# Matching a nanobody to the strands and loops of a zinc finger protein

A surface that interleaves charged groups with aromatic and aliphatic side chains poses a double problem: a binder must cover the nonpolar patches without burying polar groups that then lack partners. The target here, a zinc finger protein from Micromonosporaceae, presents such a surface across its strands and adjoining loops.

Target sequence: MTNGANTPAGDRPYRQDPVLGWGDDVASWPWEPWLEHEVQLGWRKAGNCPYCEHPMTVHQTRQRYTSSVEWKHAQCNCGYPHEGRPTDEPVKGCGQQADIRAAAS

Starting nanobody: EVQLVESGGGLVQPGGSLRLSCAASGFTSDNTISSWVRQAPGKGLEWVATIIDYTGTIDYVDSVKGRFTISRDNAKKSLYLQMNSLRAEDTAVYYCAKLDVDQREKSYRGQGTLVTVSS

The predicted pose of the binder on its target:
Amino acid sequence: MTNGANTPAGDRPYRQDPVLGWGDDVASWPWEPWLEHEVQLGWRKAGNCPYCEHPMTVHQTRQRYTSSVEWKHAQCNCGYPHEGRPTDEPVKGCGQQADIRAAAS
Amino acid sequence: EVQLVESGGGLVQPGGSLRLSCAASGFTSDNTISSWVRQAPGKGLEWVATIIDYTGTIDYVDSVKGRFTISRDNAKKSLYLQMNSLRAEDTAVYYCAKLDVDQREKSYRGQGTLVTVSS
């Protein structure tokens, strides 16, 4: 039986049902320039997933968001095993996701 | 060993089409982000298009929207750039790049393939 309060975060099962505050926590991480080979591809943020506590990232392409509201879908992409994740799931994380405020550039 | 090999470049007239390919080998996960970047003669590198492999999100630089299409074939471990309605300003060496999120965002770039758009 899995209990979120008693299960070590890294062993938590795959869970798509929203955990309270997950999106707000991820949204609080700073956006930084995303560079590859000195070319800016967009923006990134990184931190520990608020549910599974594994390192995760969010990548946004170079679209400019100059209005007051643009949204970016964020998903945990930690790459660690989580019991119950479908084998054909393209995003290899814990199942948590949310729309967060997009990077303003 | 991770390798990216581009192909499909060549000489084409304005208005023509080319399809670039990038064969990827040595990657152990699909938790990746794939991009095309280009370098025109005497210019710096310019981002062209990205597909975030694990979500399917696609974006393009404004100058190629509606003309270029990024795609991939996971079975063949290949990335493609279909380029239509080519213009002289598209002349460049095109590179594919791939970022492996599972390897702490280690990034790889191929050797490039030359596209020349000229009358």
């Amino acid at each position: 039986m899995t209990n979120g309060a008693n299960t070590p975060a890294g062993d938590r099962p795959y869970r798509q049902d929203p955990v309270l505050g997950w999106g707000d926590d991820v949204a609080s991480w700073p956006w930084e320039p995303w560079l590859e080979h000195e070319v800016q591809l967009g923006w990134r943020k990184a931190g520990n997933c608020p549910y599974c506590e594994h390192p995760m990232t969010v990548h946004q392409t170079r679209q400019r968001y100059t209005s007051s509201v643009e949204w970016k879908h964020a998903q945990c992409n930690c790459g660690y095993p989580h019991e119950g994740r479908p084998t054909d799931e393209p995003v290899k994380g814990c199942g948590q996701q949310a729309d967060i405020r997009a990077a303003a550039s | 060993e991770v390798q990216l090999v581009e192909s499909g470049g060549g000489l084409v007239q304005p208005g023509g089409s080319l399809r670039l390919s990038c064969a990827a080998s040595g990657f152990t996960s699909d938790n990746t982000i794939s991009s095309w970047v280009r370098q025109a003669p005497g210019k710096g590198l310019e981002w062209v298009a990205t597909i975030i492999d694990y979500t399917g999100t696609i974006d393009y630089v404004d100058s190629v929207k509606g003309r270029f299409t990024i795609s991939r074939d996971n079975a063949k471990k290949s990335l493609y750039l279909q380029m239509n309605s080519l213009r002289a300003e598209d002349t460049a060496v095109y590179y594919c790049a791939k970022l492996d999120v599972d390897q702490r965002e280690k990034s790889y770039r191929g050797q490039g393939t030359l596209v020349t758009v000229s009358s």

All structures and changes in binding come from computational prediction, and none has been measured at the bench. Each variant is built on, and ranked against, the best design so far, called the incumbent. Mutations always belong to the binder, and numbering runs sequentially along each chain rather than following an antibody scheme.

## 1. Positions 31 and 105

Asn31Tyr+Glu105Tyr greatly reduces predicted binding. In the starting design, CDR1 Asn31 hydrogen-bonds to the backbone of target Asn77, while CDR3 Glu105 forms a salt bridge with target Arg44 and a hydrogen bond with target His59. Tyrosine cannot replace that charge, but the variant has no reliable pose and neither mutation can be singled out.

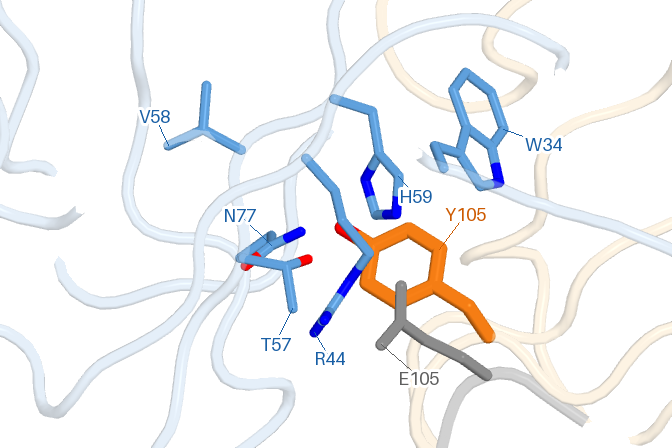
Glu105Tyr laid onto the incumbent's pose near target Arg44 and His59, with the old side chain gray, the new one orange and target residues blue. Each close-up shows one of several predicted models, with close polar atoms joined by dashes; some don't hold up in repeat predictions, and the text doesn't count them.

## 2. Positions 33, 54 and 99

Ile33His+Tyr54Asn+Leu99His ranks far lower. The incumbent's Ile33 and Leu99 both rest against target Trp34, and its Tyr54 meets target Val91. More polar replacements may suit these patches poorly, although no dependable complex emerges to confirm this.

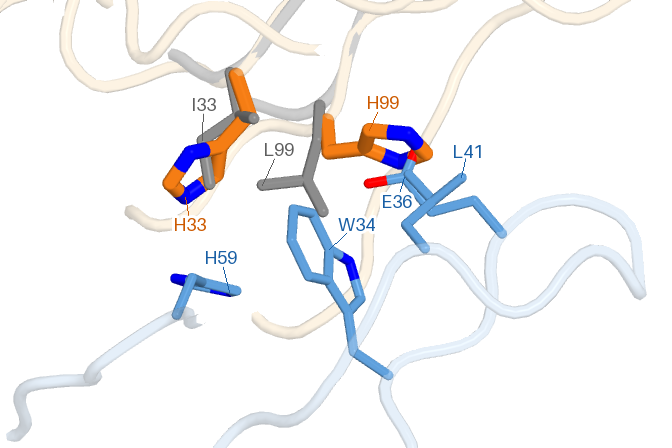
Leu99His and Ile33His overlaid on the incumbent's pose beside target Trp34, Glu36 and His59.

## 3. Position 105

Glu105Gly gives a predicted loss, and the binder's placement becomes uncertain. Glycine removes the carboxylate that engages target Arg44 and His59, and also loosens the backbone. As a lone mutation, it suggests that the glutamate helps anchor CDR3.

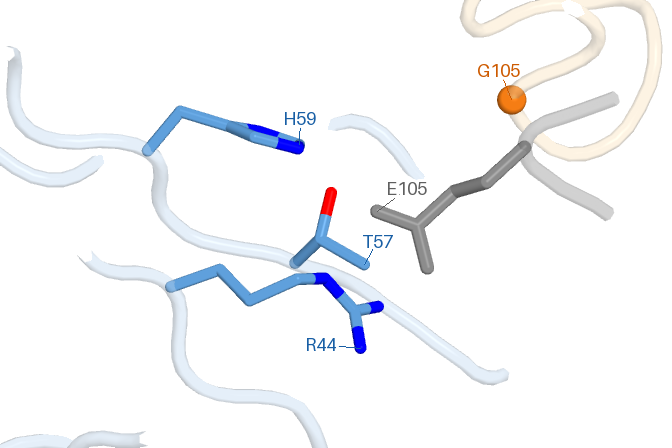
Glu105Gly beside target Arg44, Thr57 and His59.

## 4. Position 102

Asp102Tyr leaves predicted binding essentially unchanged. The CDR3 aspartate only grazes target Gly79, whereas tyrosine lies against target Cys78 and Gly79. Binder Ile52 meanwhile loses its packing with target His59, possibly offsetting the added contact. The mutation is not kept.

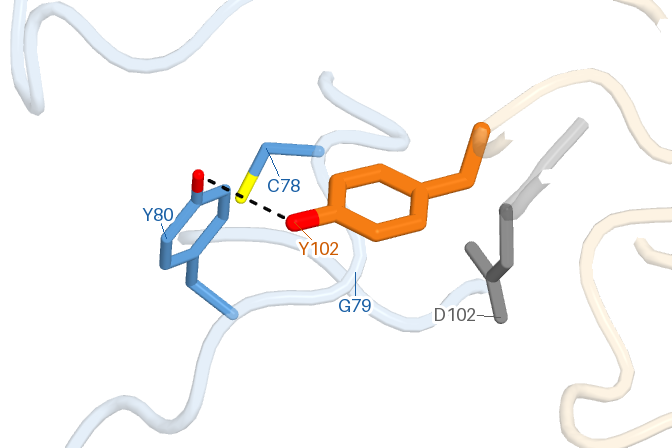
Asp102Tyr beside target Cys78, Gly79 and Tyr80.

## 5. Positions 59 and 108

A large predicted loss follows Asp59Tyr+Tyr108Gln. In the incumbent, CDR2 Asp59 hydrogen-bonds to target Thr61 and contacts target Gln63, while Tyr108 only brushes target His37. Losing the compact acceptor is a plausible cause, but the variant cannot be placed reliably and the two effects remain entangled.

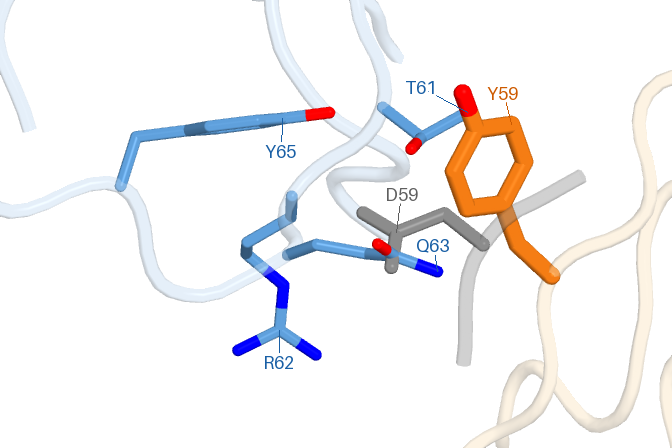
Asp59Tyr beside target Thr61, Arg62 and Gln63.

## 6. Positions 33, 52 and 54

Ile33Leu+Ile52Val+Tyr54Asn falls far below the incumbent and yields no trustworthy pose. Both original isoleucines pack against target His59, so their shapes may matter. However, Tyr54Asn, shared with variant 2, removes the ring beside target Val91 and could account for both losses.

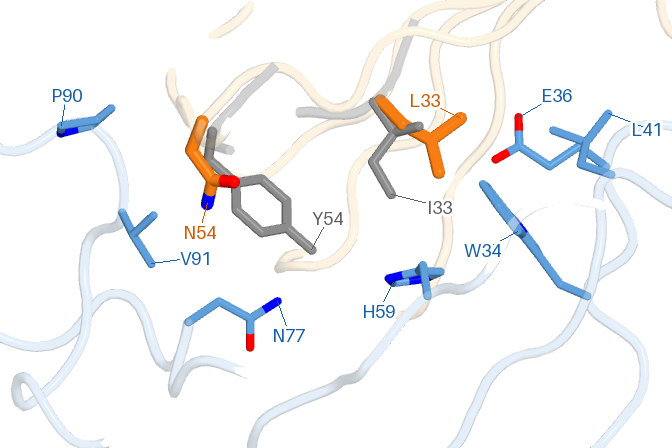
Ile33Leu and Tyr54Asn overlaid on the incumbent's pose near target Trp34, His59 and Val91.

## 7. Position 107

With Ser107Glu, predicted binding is reduced. The CDR3 serine hydrogen-bonds to target Glu36 and His37. Glutamate would bring a second negative charge close to target Glu36, making repulsion a reasonable inference, though the new geometry is uncertain.

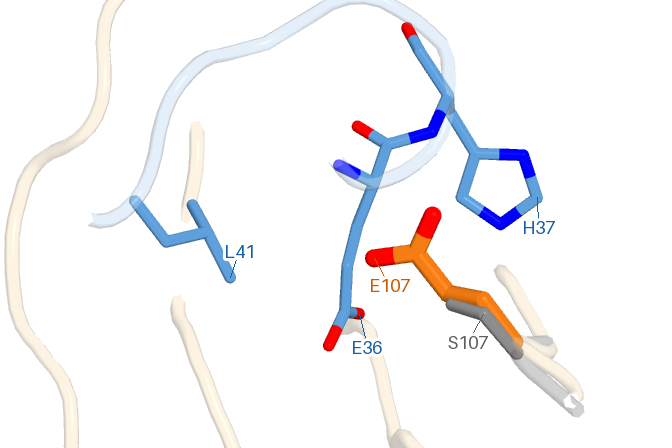
Ser107Glu overlaid on the incumbent's pose beside target Glu36, His37 and Leu41.

## 8. Positions 55, 59 and 107

Thr55Leu+Asp59Ser+Ser107Leu ranks much lower, without a credible pose. The original Thr55 scarcely reaches target Gln75, but Asp59 and Ser107 both make hydrogen bonds. Serine may be too short to reach target Thr61, and leucine has no hydroxyl for target Glu36 or His37.

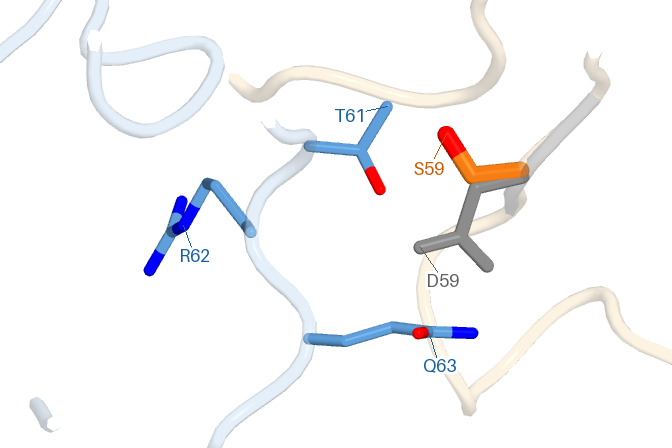
Asp59Ser overlaid on the incumbent's pose near target Thr61, Arg62 and Gln63.

## 9. Position 35

Ser35Glu alone produces a large predicted loss. The small CDR1 serine makes only glancing contact with target Leu41. A longer, charged side chain may crowd this spot or bury its charge, although the complex is too uncertain to tell.

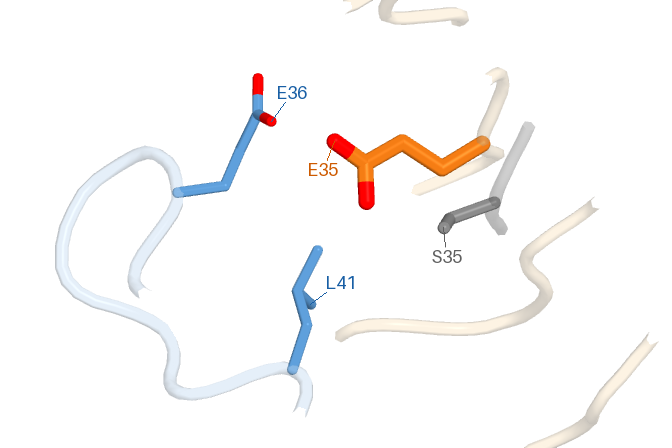
Ser35Glu beside target Glu36 and Leu41.

## 10. Positions 59 and 99

Asp59Leu+Leu99Trp ranks lower, so the starting design remains the incumbent. Leucine cannot reproduce the aspartate's hydrogen bond to target Thr61, and tryptophan may overfill the space beside target Trp34 and Glu36. No reliable pose distinguishes these explanations.

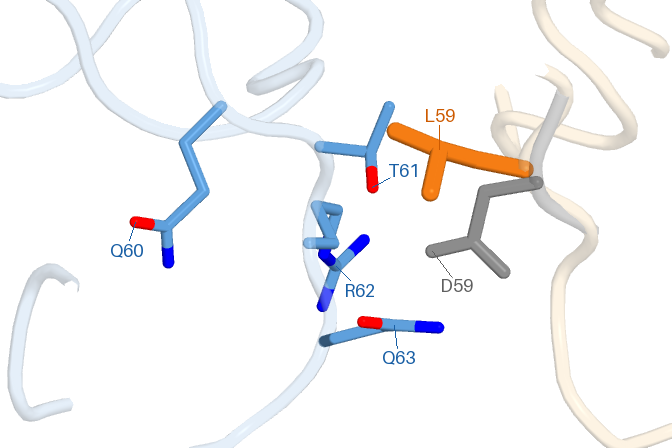
Asp59Leu overlaid on the incumbent's pose near target Thr61 and Gln63.

## 11. Positions 57, 103 and 107

Thr57Glu+Gln103Tyr+Ser107Tyr improves predicted binding. Neither Thr57 nor Gln103 has a steady target contact beforehand. Now CDR2 Glu57 hydrogen-bonds to target Thr61 and forms a salt bridge with target Lys72, while CDR3 Tyr103 packs against target Tyr80 and bonds backbone to backbone with target Cys78. Tyr107 exchanges the serine's hydrogen bonds for packing against target Glu36 and His37.

The new charge pair and aromatic surfaces may outweigh hydrogen bonds lost at binder Asp59 and Glu105, but no single mutation earns the credit. All three are carried forward.

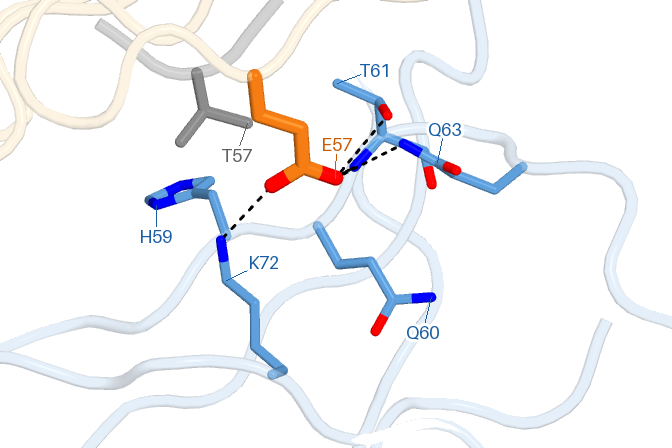
Thr57Glu beside target Thr61 and Lys72.

## 12. Positions 30, 31 and 57

Asp30Arg+Asn31His+Glu57Lys ranks far below the new incumbent, in which Asp30 contacts target Pro90 and Asn31 bonds to the backbones of target Asn77 and Lys92. The variant's placement is unresolved, but lysine at 57 would face target Lys72, plausibly turning attraction into repulsion.

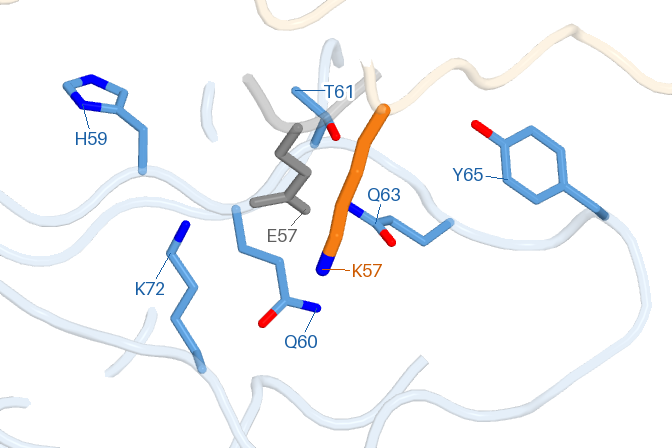
Glu57Lys beside target Thr61, Gln63 and Lys72.

## 13. Positions 52, 57 and 99

Predicted binding drops sharply with Ile52Thr+Glu57His+Leu99Phe. Thr52 and His57 only skim target Thr61, against which their predecessors pack, and the salt bridge to target Lys72 disappears. The pose shifts, and binder Asn31 loses its hydrogen bonds. Phe99 extends its packing beyond target Trp34 to Glu36 and His59, apparently without compensating.

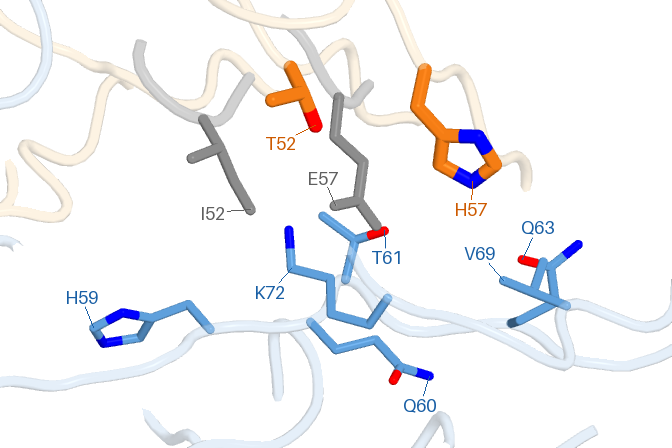
Glu57His and Ile52Thr near target His59, Thr61 and Lys72.

## 14. Positions 31 and 57

Asn31Trp+Glu57Tyr brings a large predicted loss and no dependable pose. The pair removes both the amide that bonds to the target backbone and the carboxylate that pairs with target Lys72. This comparison alone cannot apportion the loss.

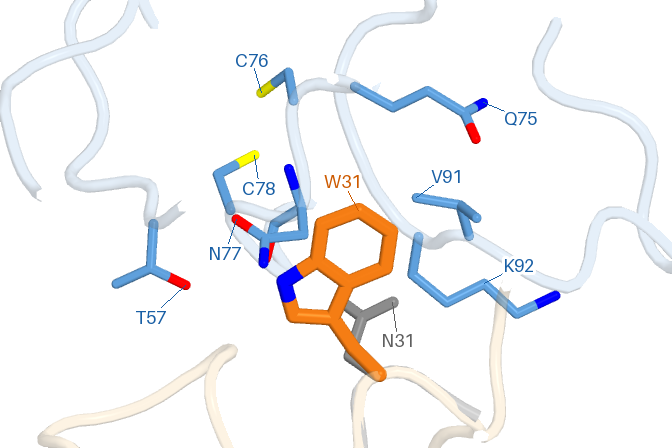
Asn31Trp overlaid on the incumbent's pose near target Gln75, Asn77 and Lys92.

## 15. Positions 102 and 103

Asp102Ser+Tyr103Gln ranks higher and becomes the incumbent. Ser102, like the aspartate, only brushes the target loop from Asn77 to Gly79. Gln103, the starting residue restored, keeps the contacts with target Cys78 and Tyr80 and adds a hydrogen bond to the backbone of target Gly79.

Binder Glu105 regains its bond to target His59, while Glu57 loses its hold on target Thr61. A better polar fit along CDR3 may explain the predicted gain, but the two mutations are not separated.

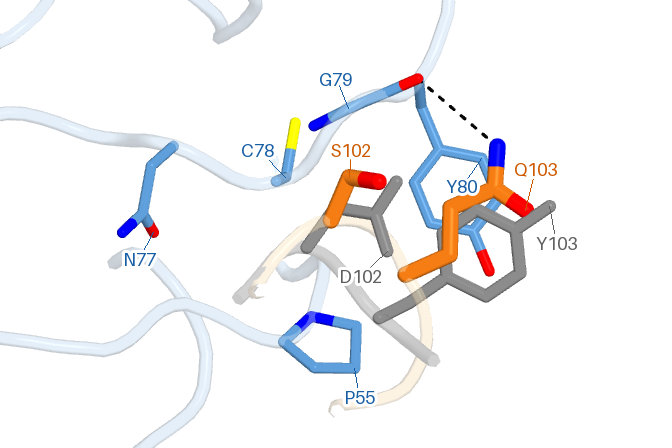
Tyr103Gln and Asp102Ser beside target Asn77, Cys78, Gly79 and Tyr80.

## 16. Position 31

Asn31Trp on its own gives a predicted gain and is retained. The asparagine's bonds to the backbones of target Asn77 and Lys92 give way to packing against target His73, Gln75, Pro90 and Val91, a broad patch that seems to suit an indole ring. The pose shifts: binder Glu57 recovers its bond to target Thr61, while Tyr54 leaves target Val91.

The loss in variant 14 therefore more likely reflects Glu57Tyr, although binder positions 102 and 103 also differ between the two backgrounds.

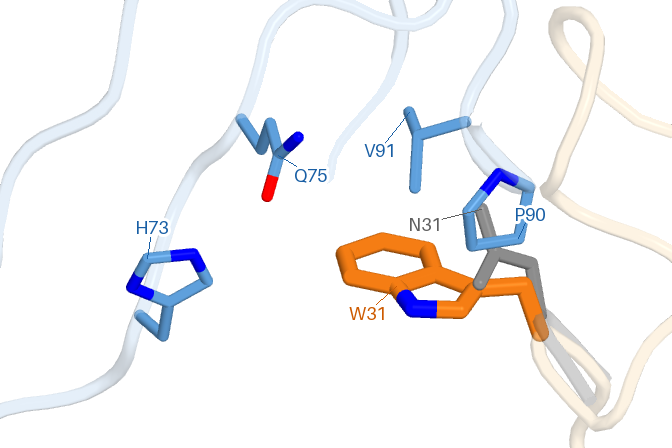
Asn31Trp, with the old binder laid onto the new pose, beside target His73, Gln75, Pro90 and Val91.

## 17. Positions 101 and 104

Val101Leu+Arg104Val strongly reduces predicted binding. Leu101 preserves the valine's contacts with target His59 and Asn77. Val104 keeps a backbone bond to target Asn77 and meets target Met56, but lacks the arginine's packing against target Pro55 and its bonds to target Thr57 and Cys78. This thinner CDR3 network points to position 104 without isolating it.

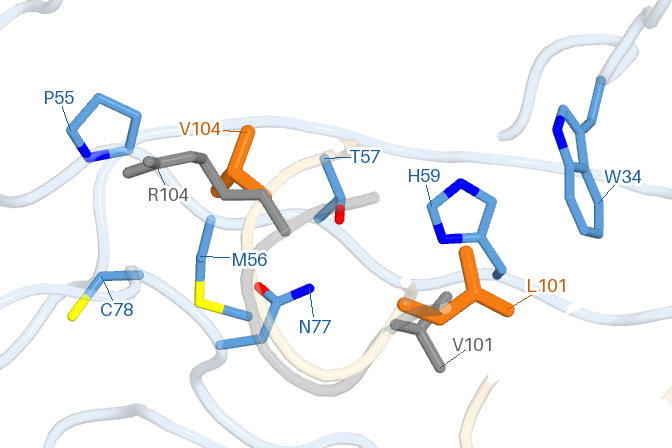
Arg104Val and Val101Leu near target Pro55, His59, Asn77 and Cys78.

## 18. Positions 99 and 107

Leu99Tyr+Tyr107Trp ranks far lower. Both side chains grow, yet position 99 loses target His59 and position 107 loses target Leu41. Backbone bonds from binder Val101 and Ser102 also disappear, suggesting that the added bulk unseats CDR3.

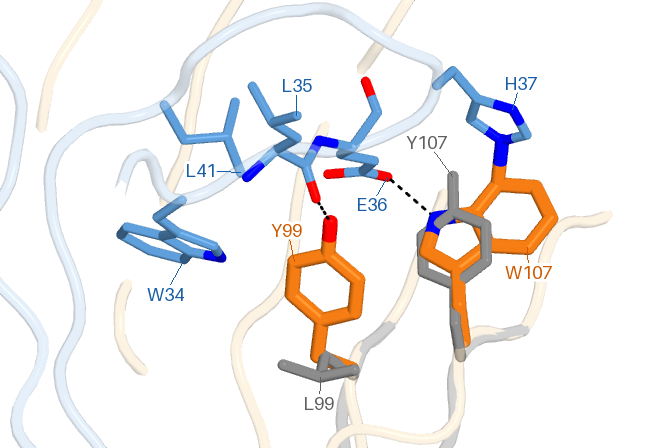
Tyr107Trp and Leu99Tyr, with the old binder laid onto the new pose, near target Trp34, Glu36, His37 and Leu41.

## 19. Positions 35 and 107

Ser35Thr+Tyr107His results in a predicted loss. His107 hydrogen-bonds to target Glu36 but gives up the tyrosine's packing across target Glu36, His37 and Leu41, while position 35 remains in marginal contact. The pose shifts and binder Trp31 loses target His73, so the new bond may not repay the disturbed packing.

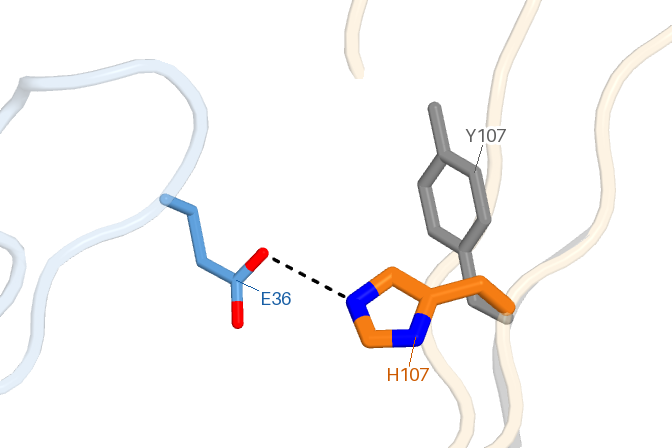
Tyr107His, with the old binder laid onto the new pose, beside target Glu36.

## The highest-ranked design

Variant 16 is the overall best. It differs from the start by Asn31Trp+Thr57Glu+Asp102Ser+Ser107Tyr, ranks far above it, and has a confidently predicted interface.

Final sequence: EVQLVESGGGLVQPGGSLRLSCAASGFTSDWTISSWVRQAPGKGLEWVATIIDYTGEIDYVDSVKGRFTISRDNAKKSLYLQMNSLRAEDTAVYYCAKLDVSQREKYYRGQGTLVTVSS

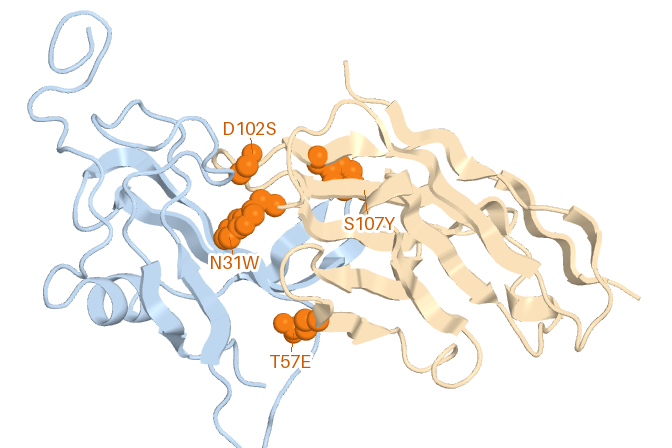
The final complex, with the target pale blue, the binder pale orange and side chains that differ from the start as orange spheres.

## What this target asks of a binder

The predictions favor two acidic anchors: binder Glu57 against target Lys72 and Thr61, and binder Glu105 against target Arg44 and His59. They also favor tryptophan at 31 for the patch around target Pro90 and, on evidence from combined mutations only, tyrosine at 107 across target Glu36, His37 and Leu41.

The best design keeps aliphatic Ile33 and Leu99 against target Trp34 and His59, Ile52 and Asp59 beside target Thr61, and framework Leu45 and Trp47 over target Val39 and Leu41. Its CDR3, notably Arg104, holds the target loop around Asn77 largely through backbone hydrogen bonds.

Single mutations argue against glutamate at 35 or 107 and glycine at 105. Combined mutations suggest, less directly, that predicted binding is best preserved by keeping the negative charge at 57 and by avoiding rings at 99 or a short side chain at 104.